Researcher: How can a nanobody grip both an exposed strand edge, which needs backbone hydrogen bonds, and a helix mixing greasy and charged side chains? The target is the RNA-binding protein KhpA from Verrucomicrobiota.

Target: MTQRKVVRSDTLFCIRTMEAELAIQEFLGYVVVQLIKHPEEASVVHEKDGERHLYKIRLHPDDAGRVIGRNGKTIGAIRSLAIASAQRHGIRIDVEIEDAED

Starting binder: QWQLVESGGGLVQAGGSLRLSCTASGFSISDYDMGWYRQTAGNEREWVAFIYTGGEIVYADSVKGRFTISRDNAKNTVYLQMNSLKPEDTAVYYCAAERRRRGILYRYWGQGTPVTVSS

The predicted pose of the binder on its target:
Amino acid sequence: MTQRKVVRSDTLFCIRTMEAELAIQEFLGYVVVQLIKHPEEASVVHEKDGERHLYKIRLHPDDAGRVIGRNGKTIGAIRSLAIASAQRHGIRIDVEIEDAED
Amino acid sequence: QWQLVESGGGLVQAGGSLRLSCTASGFSISDYDMGWYRQTAGNEREWVAFIYTGGEIVYADSVKGRFTISRDNAKNTVYLQMNSLKPEDTAVYYCAAERRRRGILYRYWGQGTPVTVSS
């Protein structure tokens, strides 16, 4: 009885916590999927560029305008929220829409 | 910290072999489709080999029979054994972790390990 430790703390910690980098990626994907019609053509790609985390959002061409919004206001709001979260966790990020530029 | 670290790249003669490794931290590779892409200068990354969460393995036609992908969940590591290397296999090799949620693909890249195959 006394030797029965709760589930190993490192294992429990991994189950209950999400790294900030992953949380930002999940946030971006969650918001984007609400705005688009072709999720099977969309992706959120995360890569490091030195100490900076780059998140690239790929979209079906018909969905790009939905995510960008008028005068870029929708993507700007999404980016601002992601950056605020990143700053809170001490990481540097950039957010880009990739295939909208072709 | 959530990351993928590739190793094992280098210079090798044509006909030789290399084994690439990709070790994940911050997540379990068993929860992701894991695999390898490669990239030459001026080109998009091309798909090479993948192990899906269900265990299915697929290869690009250009590497079938020469490359073997495997995973070791206990070491949280994915391997790419590259045999019978050709100069055309020269590229930067990237490890990728992928999963699909709500229809959208989530992908994370490692930083890459360069492979040069000399003739």
């Amino acid at each position: 009885m006394t030797q029965r430790k709760v589930v190993r703390s490192d294992t429990l910690f991994c189950i209950r916590t999400m790294e900030a980098e992953l949380a930002i990626q999940e946030f971006l994907g969650y918001v984007v999927v609400q705005l688009i019609k072709h999720p099977e053509e969309a992706s959120v790609v995360h890569e490091k560029d030195g100490e900076r985390h780059l998140y690239k959002i790929r979209l079906h061409p018909d969905d790009a305008g939905r995510v960008i919004g008028r005068n870029g206001k929708t993507i700007g709001a999404i980016r601002s929220l992601a950056i605020a979260s990143a700053q809170r966790h001490g990481i540097r990020i950039d957010v880009e829409i990739e295939d909208a530029e072709d | 910290q959530w990351q993928l670290v590739e190793s094992g790249g280098g210079l090798v003669q044509a006909g030789g072999s290399l084994r690439l490794s990709c070790t994940a931290s911050g997540f379990s590779i068993s929860d992701y489709d894991m695999g390898w892409y490669r990239q030459t200068a001026g080109n998009e990354r091309e798909w090479v080999a993948f192990i899906y969460t269900g265990g299915e393995i697929v290869y690009a036609d250009s590497v079938k029979g020469r490359f073997t992908i495997s995973r070791d969940n206990a070491k949280n590591t994915v391997y790419l054994q590259m045999n019978s290397l050709k100069p055309e296999d020269t590229a930067v090799y990237y490890c990728a972790a992928e999963r699909r949620r709500r229809g959208i693909l989530y992908r994370y890249w490692g930083q890459g390990t360069p492979v040069t195959v000399s003739s």

Modeller: The binder's CDR3 pairs with target strand residues A42, V44 and H46 and lies against the target helix around E26. Numbering is sequential, without an antibody scheme. All structures and outcomes here are computed, so experiments might disagree.

Researcher: Trial 1 changes the binder with R101H, L105H and R107V. R101 salt-bridges target E26; L105 and R107 pair with the strand. How would you classify it?

Modeller: Predicted affinity-reducing, with no reliable pose. Losing the salt bridge may contribute.

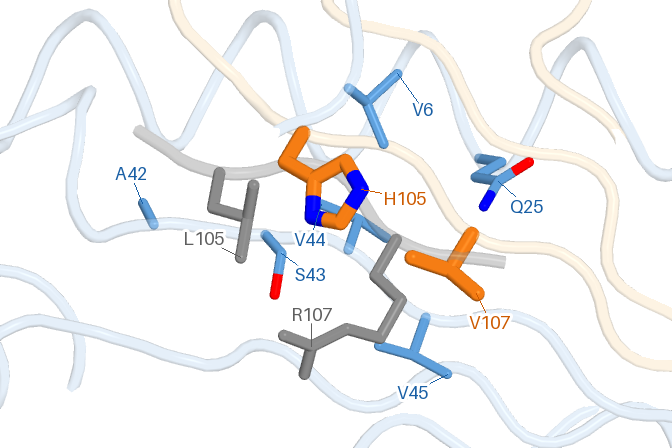
R107V and L105H near target A42 to V45, with old side chains gray, new ones orange and target residues blue. In every panel, a dashed line is a polar contact in that particular model; only those that persist from model to model count as bonds in the text.

Researcher: Trial 2 makes S28T and R99Y. S28 has no steady contact; R99 salt-bridges target E26. Would this hurt binding?

Modeller: No, it's predicted to help, and becomes the baseline. Y99 packs against target L22 and E26 and hydrogen-bonds to Q25 and E26. T28 stays free, so the ring and hydroxyl probably suit this mixed patch.

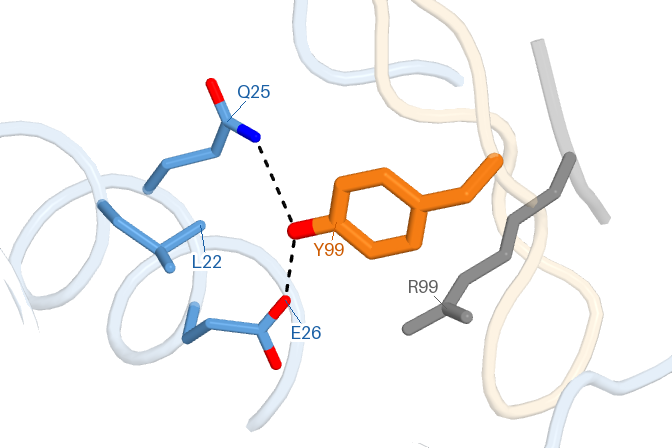
R99Y beside target L22, Q25 and E26.

Researcher: Trial 3 combines Y99N, I104Y and Y106F. I104 nestles against target V32 and V33, Y106 against Q25, G29 and V44. What would you expect?

Modeller: Expect much weaker binding. No dependable pose emerges; tyrosine may crowd the isoleucine's niche.

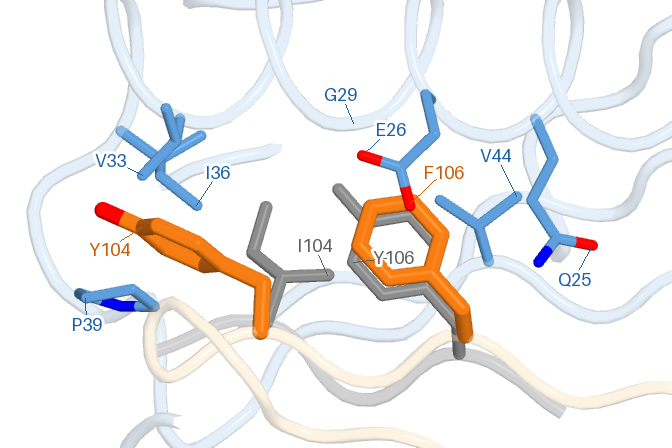
I104Y and Y106F overlaid on the earlier pose, near target G29, V33 and V44.

Researcher: Trial 4 makes E56D, Y99R and R101K. E56 salt-bridges target K5, while Y99 and R101 hold target E26. Is that deleterious?

Modeller: Yes, severely, in the prediction. The placement is uncertain, but two changes conserve charge, making the lost ring my suspect.

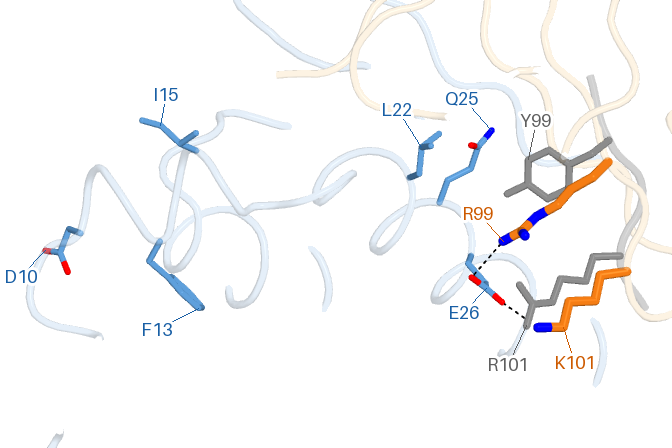
Y99R and R101K near target L22 and E26.

Researcher: Trial 5 makes D33Y, E98D and Y99V. D33 has no steady partner; E98 salt-bridges target R4. Say whether binding rises.

Modeller: It doesn't; predicted binding drops sharply, without a settled pose. Shorter side chains at 98 and 99 may miss their partners.

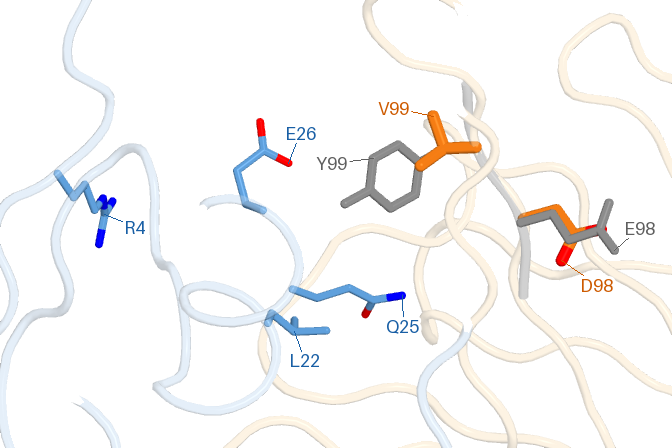
Y99V and E98D near target R4, L22 and E26.

Researcher: Trial 6 makes F50Y and L105P. F50 touches target R4; L105's backbone bonds to target A42 and V44. Your classification?

Modeller: Strongly affinity-reducing, as modelled, with no trustworthy pose. Proline lacks an amide hydrogen, which probably breaks strand pairing.

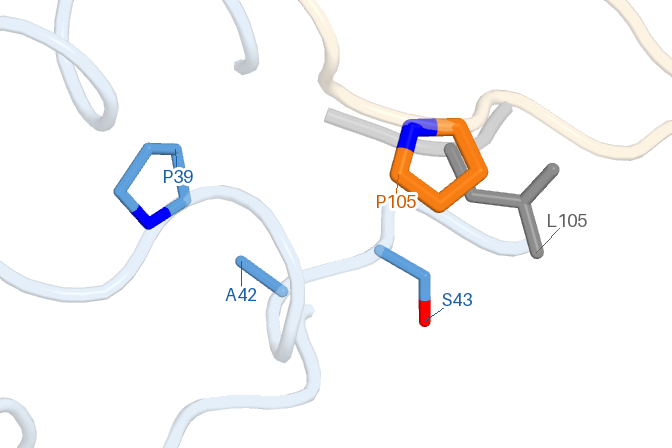
L105P overlaid on the earlier pose, near target A42 and S43.

Researcher: Trial 7 makes T53R, Y99R and R107Q. T53 is unengaged; R107 pairs with the strand, close to positively charged target R4 and R58. Would this hurt?

Modeller: Yes, it's predicted to hurt badly. The pose is unresolved, though removing Y99 is again a plausible cause.

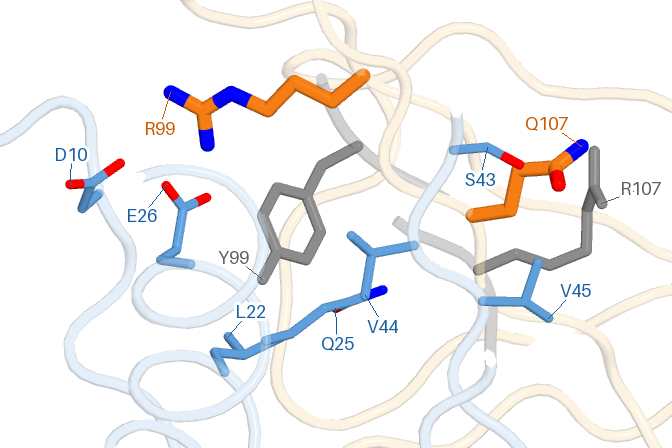
R107Q and Y99R near target Q25, E26 and V44.

Researcher: Trial 8 makes Y32M, R107F and Y108H. Y32 rests on target F13, Y108 on target H46. Your expectation?

Modeller: Expect far weaker binding. Without a credible pose, contacts cannot explain why.

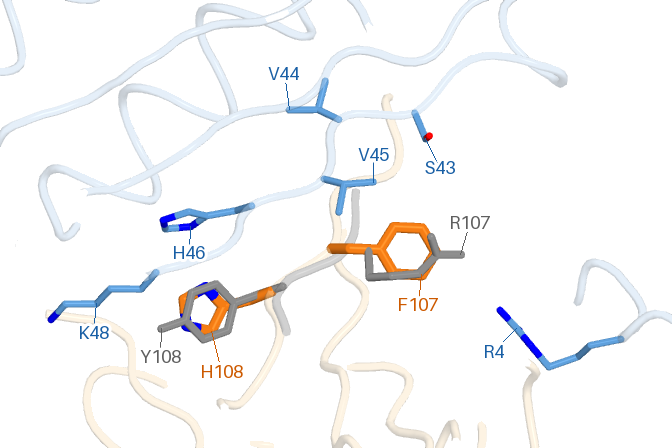
R107F and Y108H overlaid on the earlier pose, near target V45 and H46.

Researcher: Trial 9 makes Y32V, Y99R and R102W. R102 lies against target Y30 and V33. Is this deleterious?

Modeller: Yes, it's predicted to be very deleterious. W102 keeps those partners, but V32 loses target F13, and R99 trades packing for a salt bridge to target E26. The missing tyrosines likely matter most.

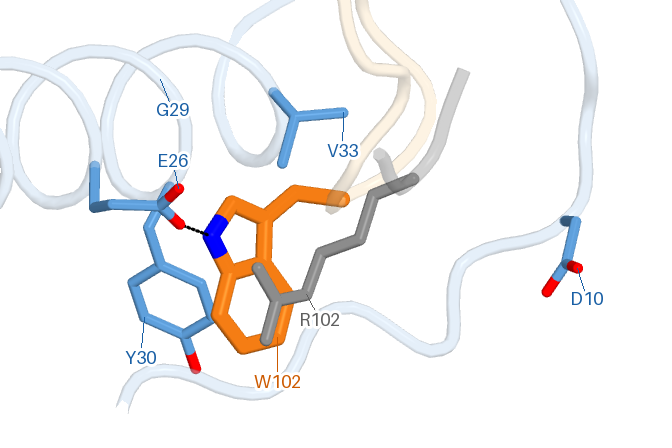
R102W beside target Y30 and V33.

Researcher: Trial 10 makes Y52M and L105V. Y52 contacts target R4, K5 and V7; L105 covers target S43 while pairing with the strand. Does binding rise?

Modeller: No, computed binding falls. The pose shifts, M52 only grazes target V6, and V105 keeps its bond to target V44 but loses A42. Either site could be responsible.

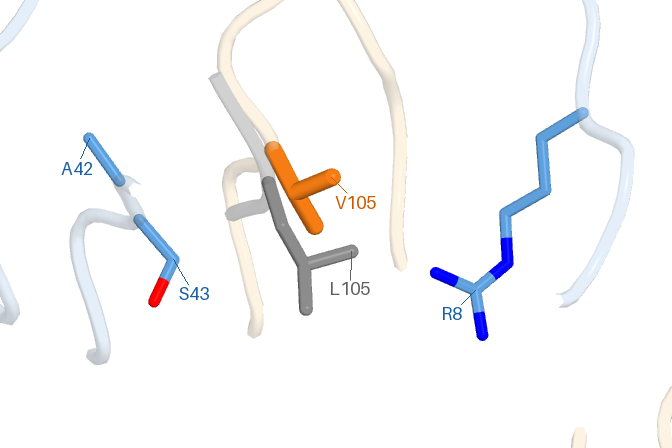
L105V near target A42 and S43.

Researcher: Trial 11 makes G26K, D31K and R101Y. G26 brushes target E19, D31 is free, and R101 salt-bridges target E26. Which class?

Modeller: Strongly affinity-reducing by prediction, with no clear placement. Tyrosine cannot replace that charge pairing, which may contribute.

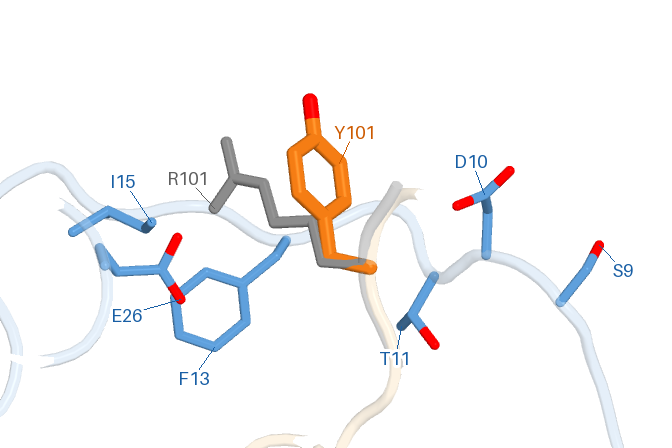
R101Y overlaid on the earlier pose, near target F13 and E26.

Researcher: Trial 12 makes E56T and R107Q, removing the charges beside target K5 and R4 respectively. Would that hurt?

Modeller: Yes, it's predicted to. Q107 keeps the strand pairing and adds target Q25, S43 and V45, but T56 loses the salt bridge and binder I104 loses some helix packing. Those losses may outweigh the gains.

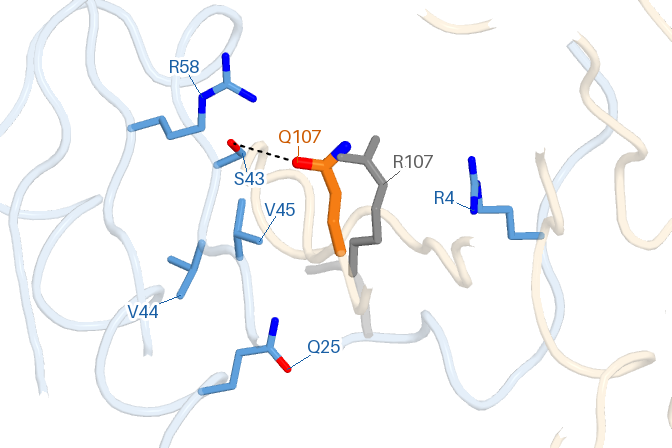
R107Q among target R4, Q25, V45 and R58.

Researcher: Trial 13 makes E98W, R100Y and Y106N. E98 pairs with target R4, R100 skims target R8 and E40, and Y106 spans helix and strand. What should I expect?

Modeller: Expect much weaker binding. The pose is indeterminate; lost charge pairing and ring packing could both contribute.

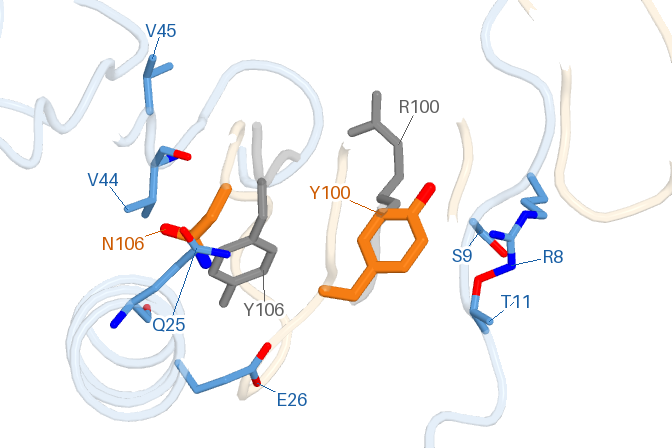
R100Y and Y106N overlaid on the earlier pose, near target R8, Q25 and V44.

Researcher: Trial 14 makes I57T, R107Q and Y108T. I57 is unengaged, R107 sits near like charges, and Y108 leans on target H46. Is this deleterious?

Modeller: No, it's predicted to be advantageous, and becomes the baseline. Q107 adds target Q25 and V45, T108 hydrogen-bonds to target H46, and binder W2 gains target E21 and H46. T57 stays free. Since R107Q also appears in losing variants, threonine at 108 may be important.

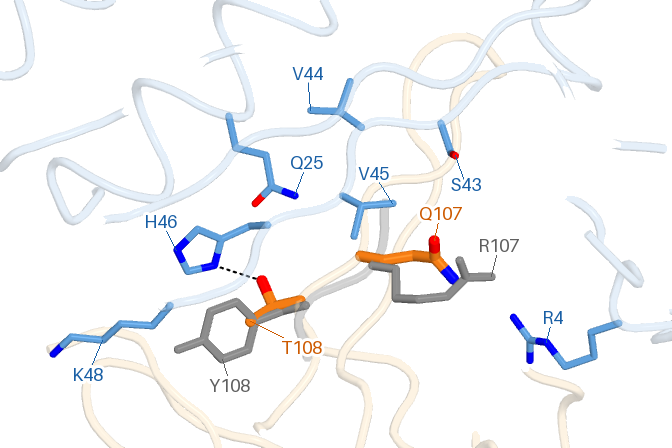
R107Q and Y108T near target Q25, V45 and H46.

Researcher: Trial 15 makes L105K and T108Y, at the positions touching target S43 and H46. Say whether that raises binding.

Modeller: It doesn't; modelled binding falls steeply. K105 keeps leucine's contacts, but the pose shifts, Y108 lacks the hydrogen bond, and binder W2 loses its added packing. The reversion probably contributes.

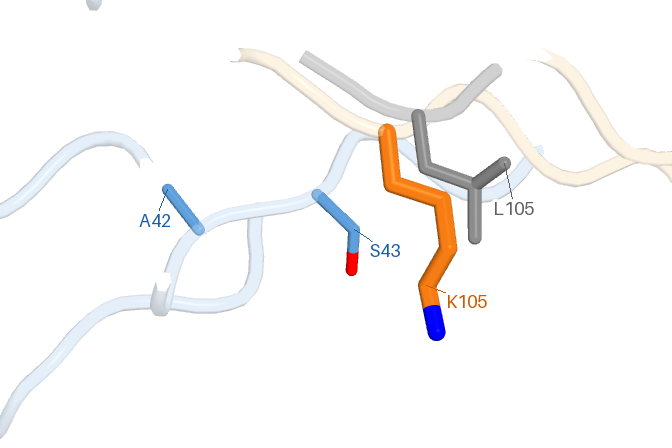
L105K beside target A42 and S43.

Researcher: Trial 16 makes E56S, R101K and T108Y. E56 now salt-bridges target R8; R101 touches target F13 and E26. How does it classify?

Modeller: Predicted affinity-reducing. In a shifted pose, K101 keeps only its salt bridge, S56 disengages, and Y108 again lacks the bond to target H46. That fits a preference for threonine without isolating it.

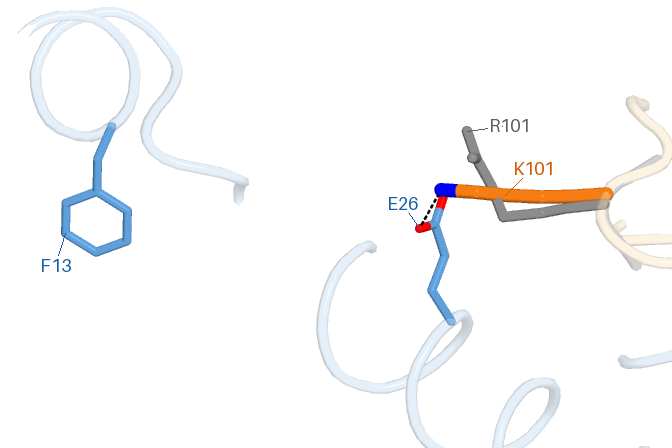
R101K beside target F13 and E26.

Researcher: Trial 17 makes Y52K, G54D and V58N. Only Y52 has a steady partner, target R8. Would this hurt?

Modeller: No, it's expected to help, and becomes the baseline. The pose shifts, binder E98 loses target R4, and none of the new residues makes lasting contact, so contacts don't explain the gain.

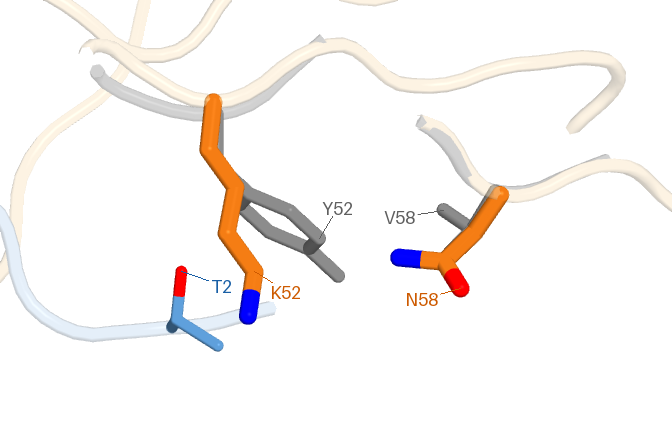
Y52K and V58N near target T2, with the old binder overlaid on the new pose.

Researcher: Trial 18 makes T28W, E98Q and Y106T. T28 and E98 are unengaged; Y106 contacts target Q25, E26, G29 and V44. What do you expect?

Modeller: Expect far weaker binding, with no convincing pose. Threonine probably cannot fill the ring's space.

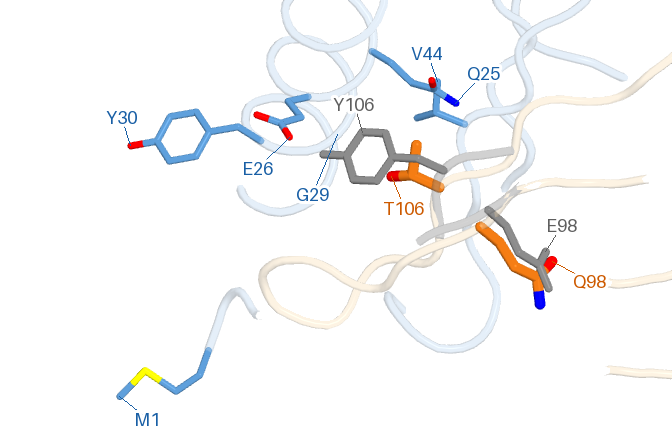
Y106T and E98Q near target Q25, G29 and V44.

Researcher: Which design is best overall?

Modeller: The trial 17 design, carrying S28T, Y52K, G54D, I57T, V58N, R99Y, R107Q and Y108T. Its predicted binding is far better than the start's, with moderate confidence in the interface.

Its sequence: QWQLVESGGGLVQAGGSLRLSCTASGFTISDYDMGWYRQTAGNEREWVAFIKTDGETNYADSVKGRFTISRDNAKNTVYLQMNSLKPEDTAVYYCAAEYRRRGILYQTWGQGTPVTVSS

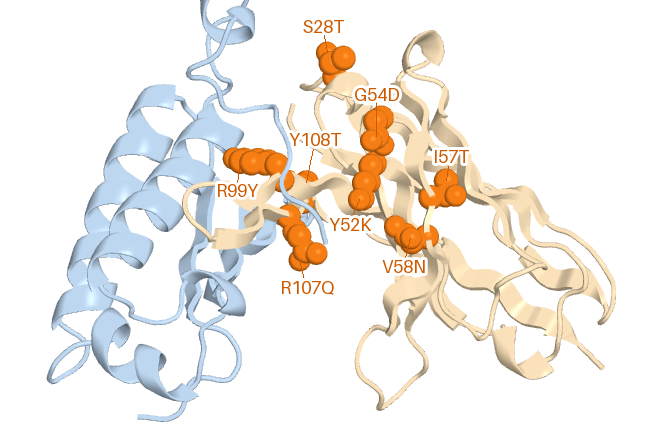
The final complex, target pale blue and binder pale orange, with side chains differing from the start as orange spheres.

Researcher: What does this target want from a binder?

Modeller: The predictions favor a backbone at binder positions 105, 107 and 109 that pairs with target A42, V44 and H46, with leucine at 105, neutral glutamine at 107 and small, polar threonine at 108. Against the helix, they favor tyrosines at 99 and 106, aliphatic I104, and R101 opposite target E26, with binder W2 packing nearby. They disfavor proline in the paired strand and variants that surrender those tyrosines or that salt bridge. Because the changes come in groups, each single-position preference remains an inference.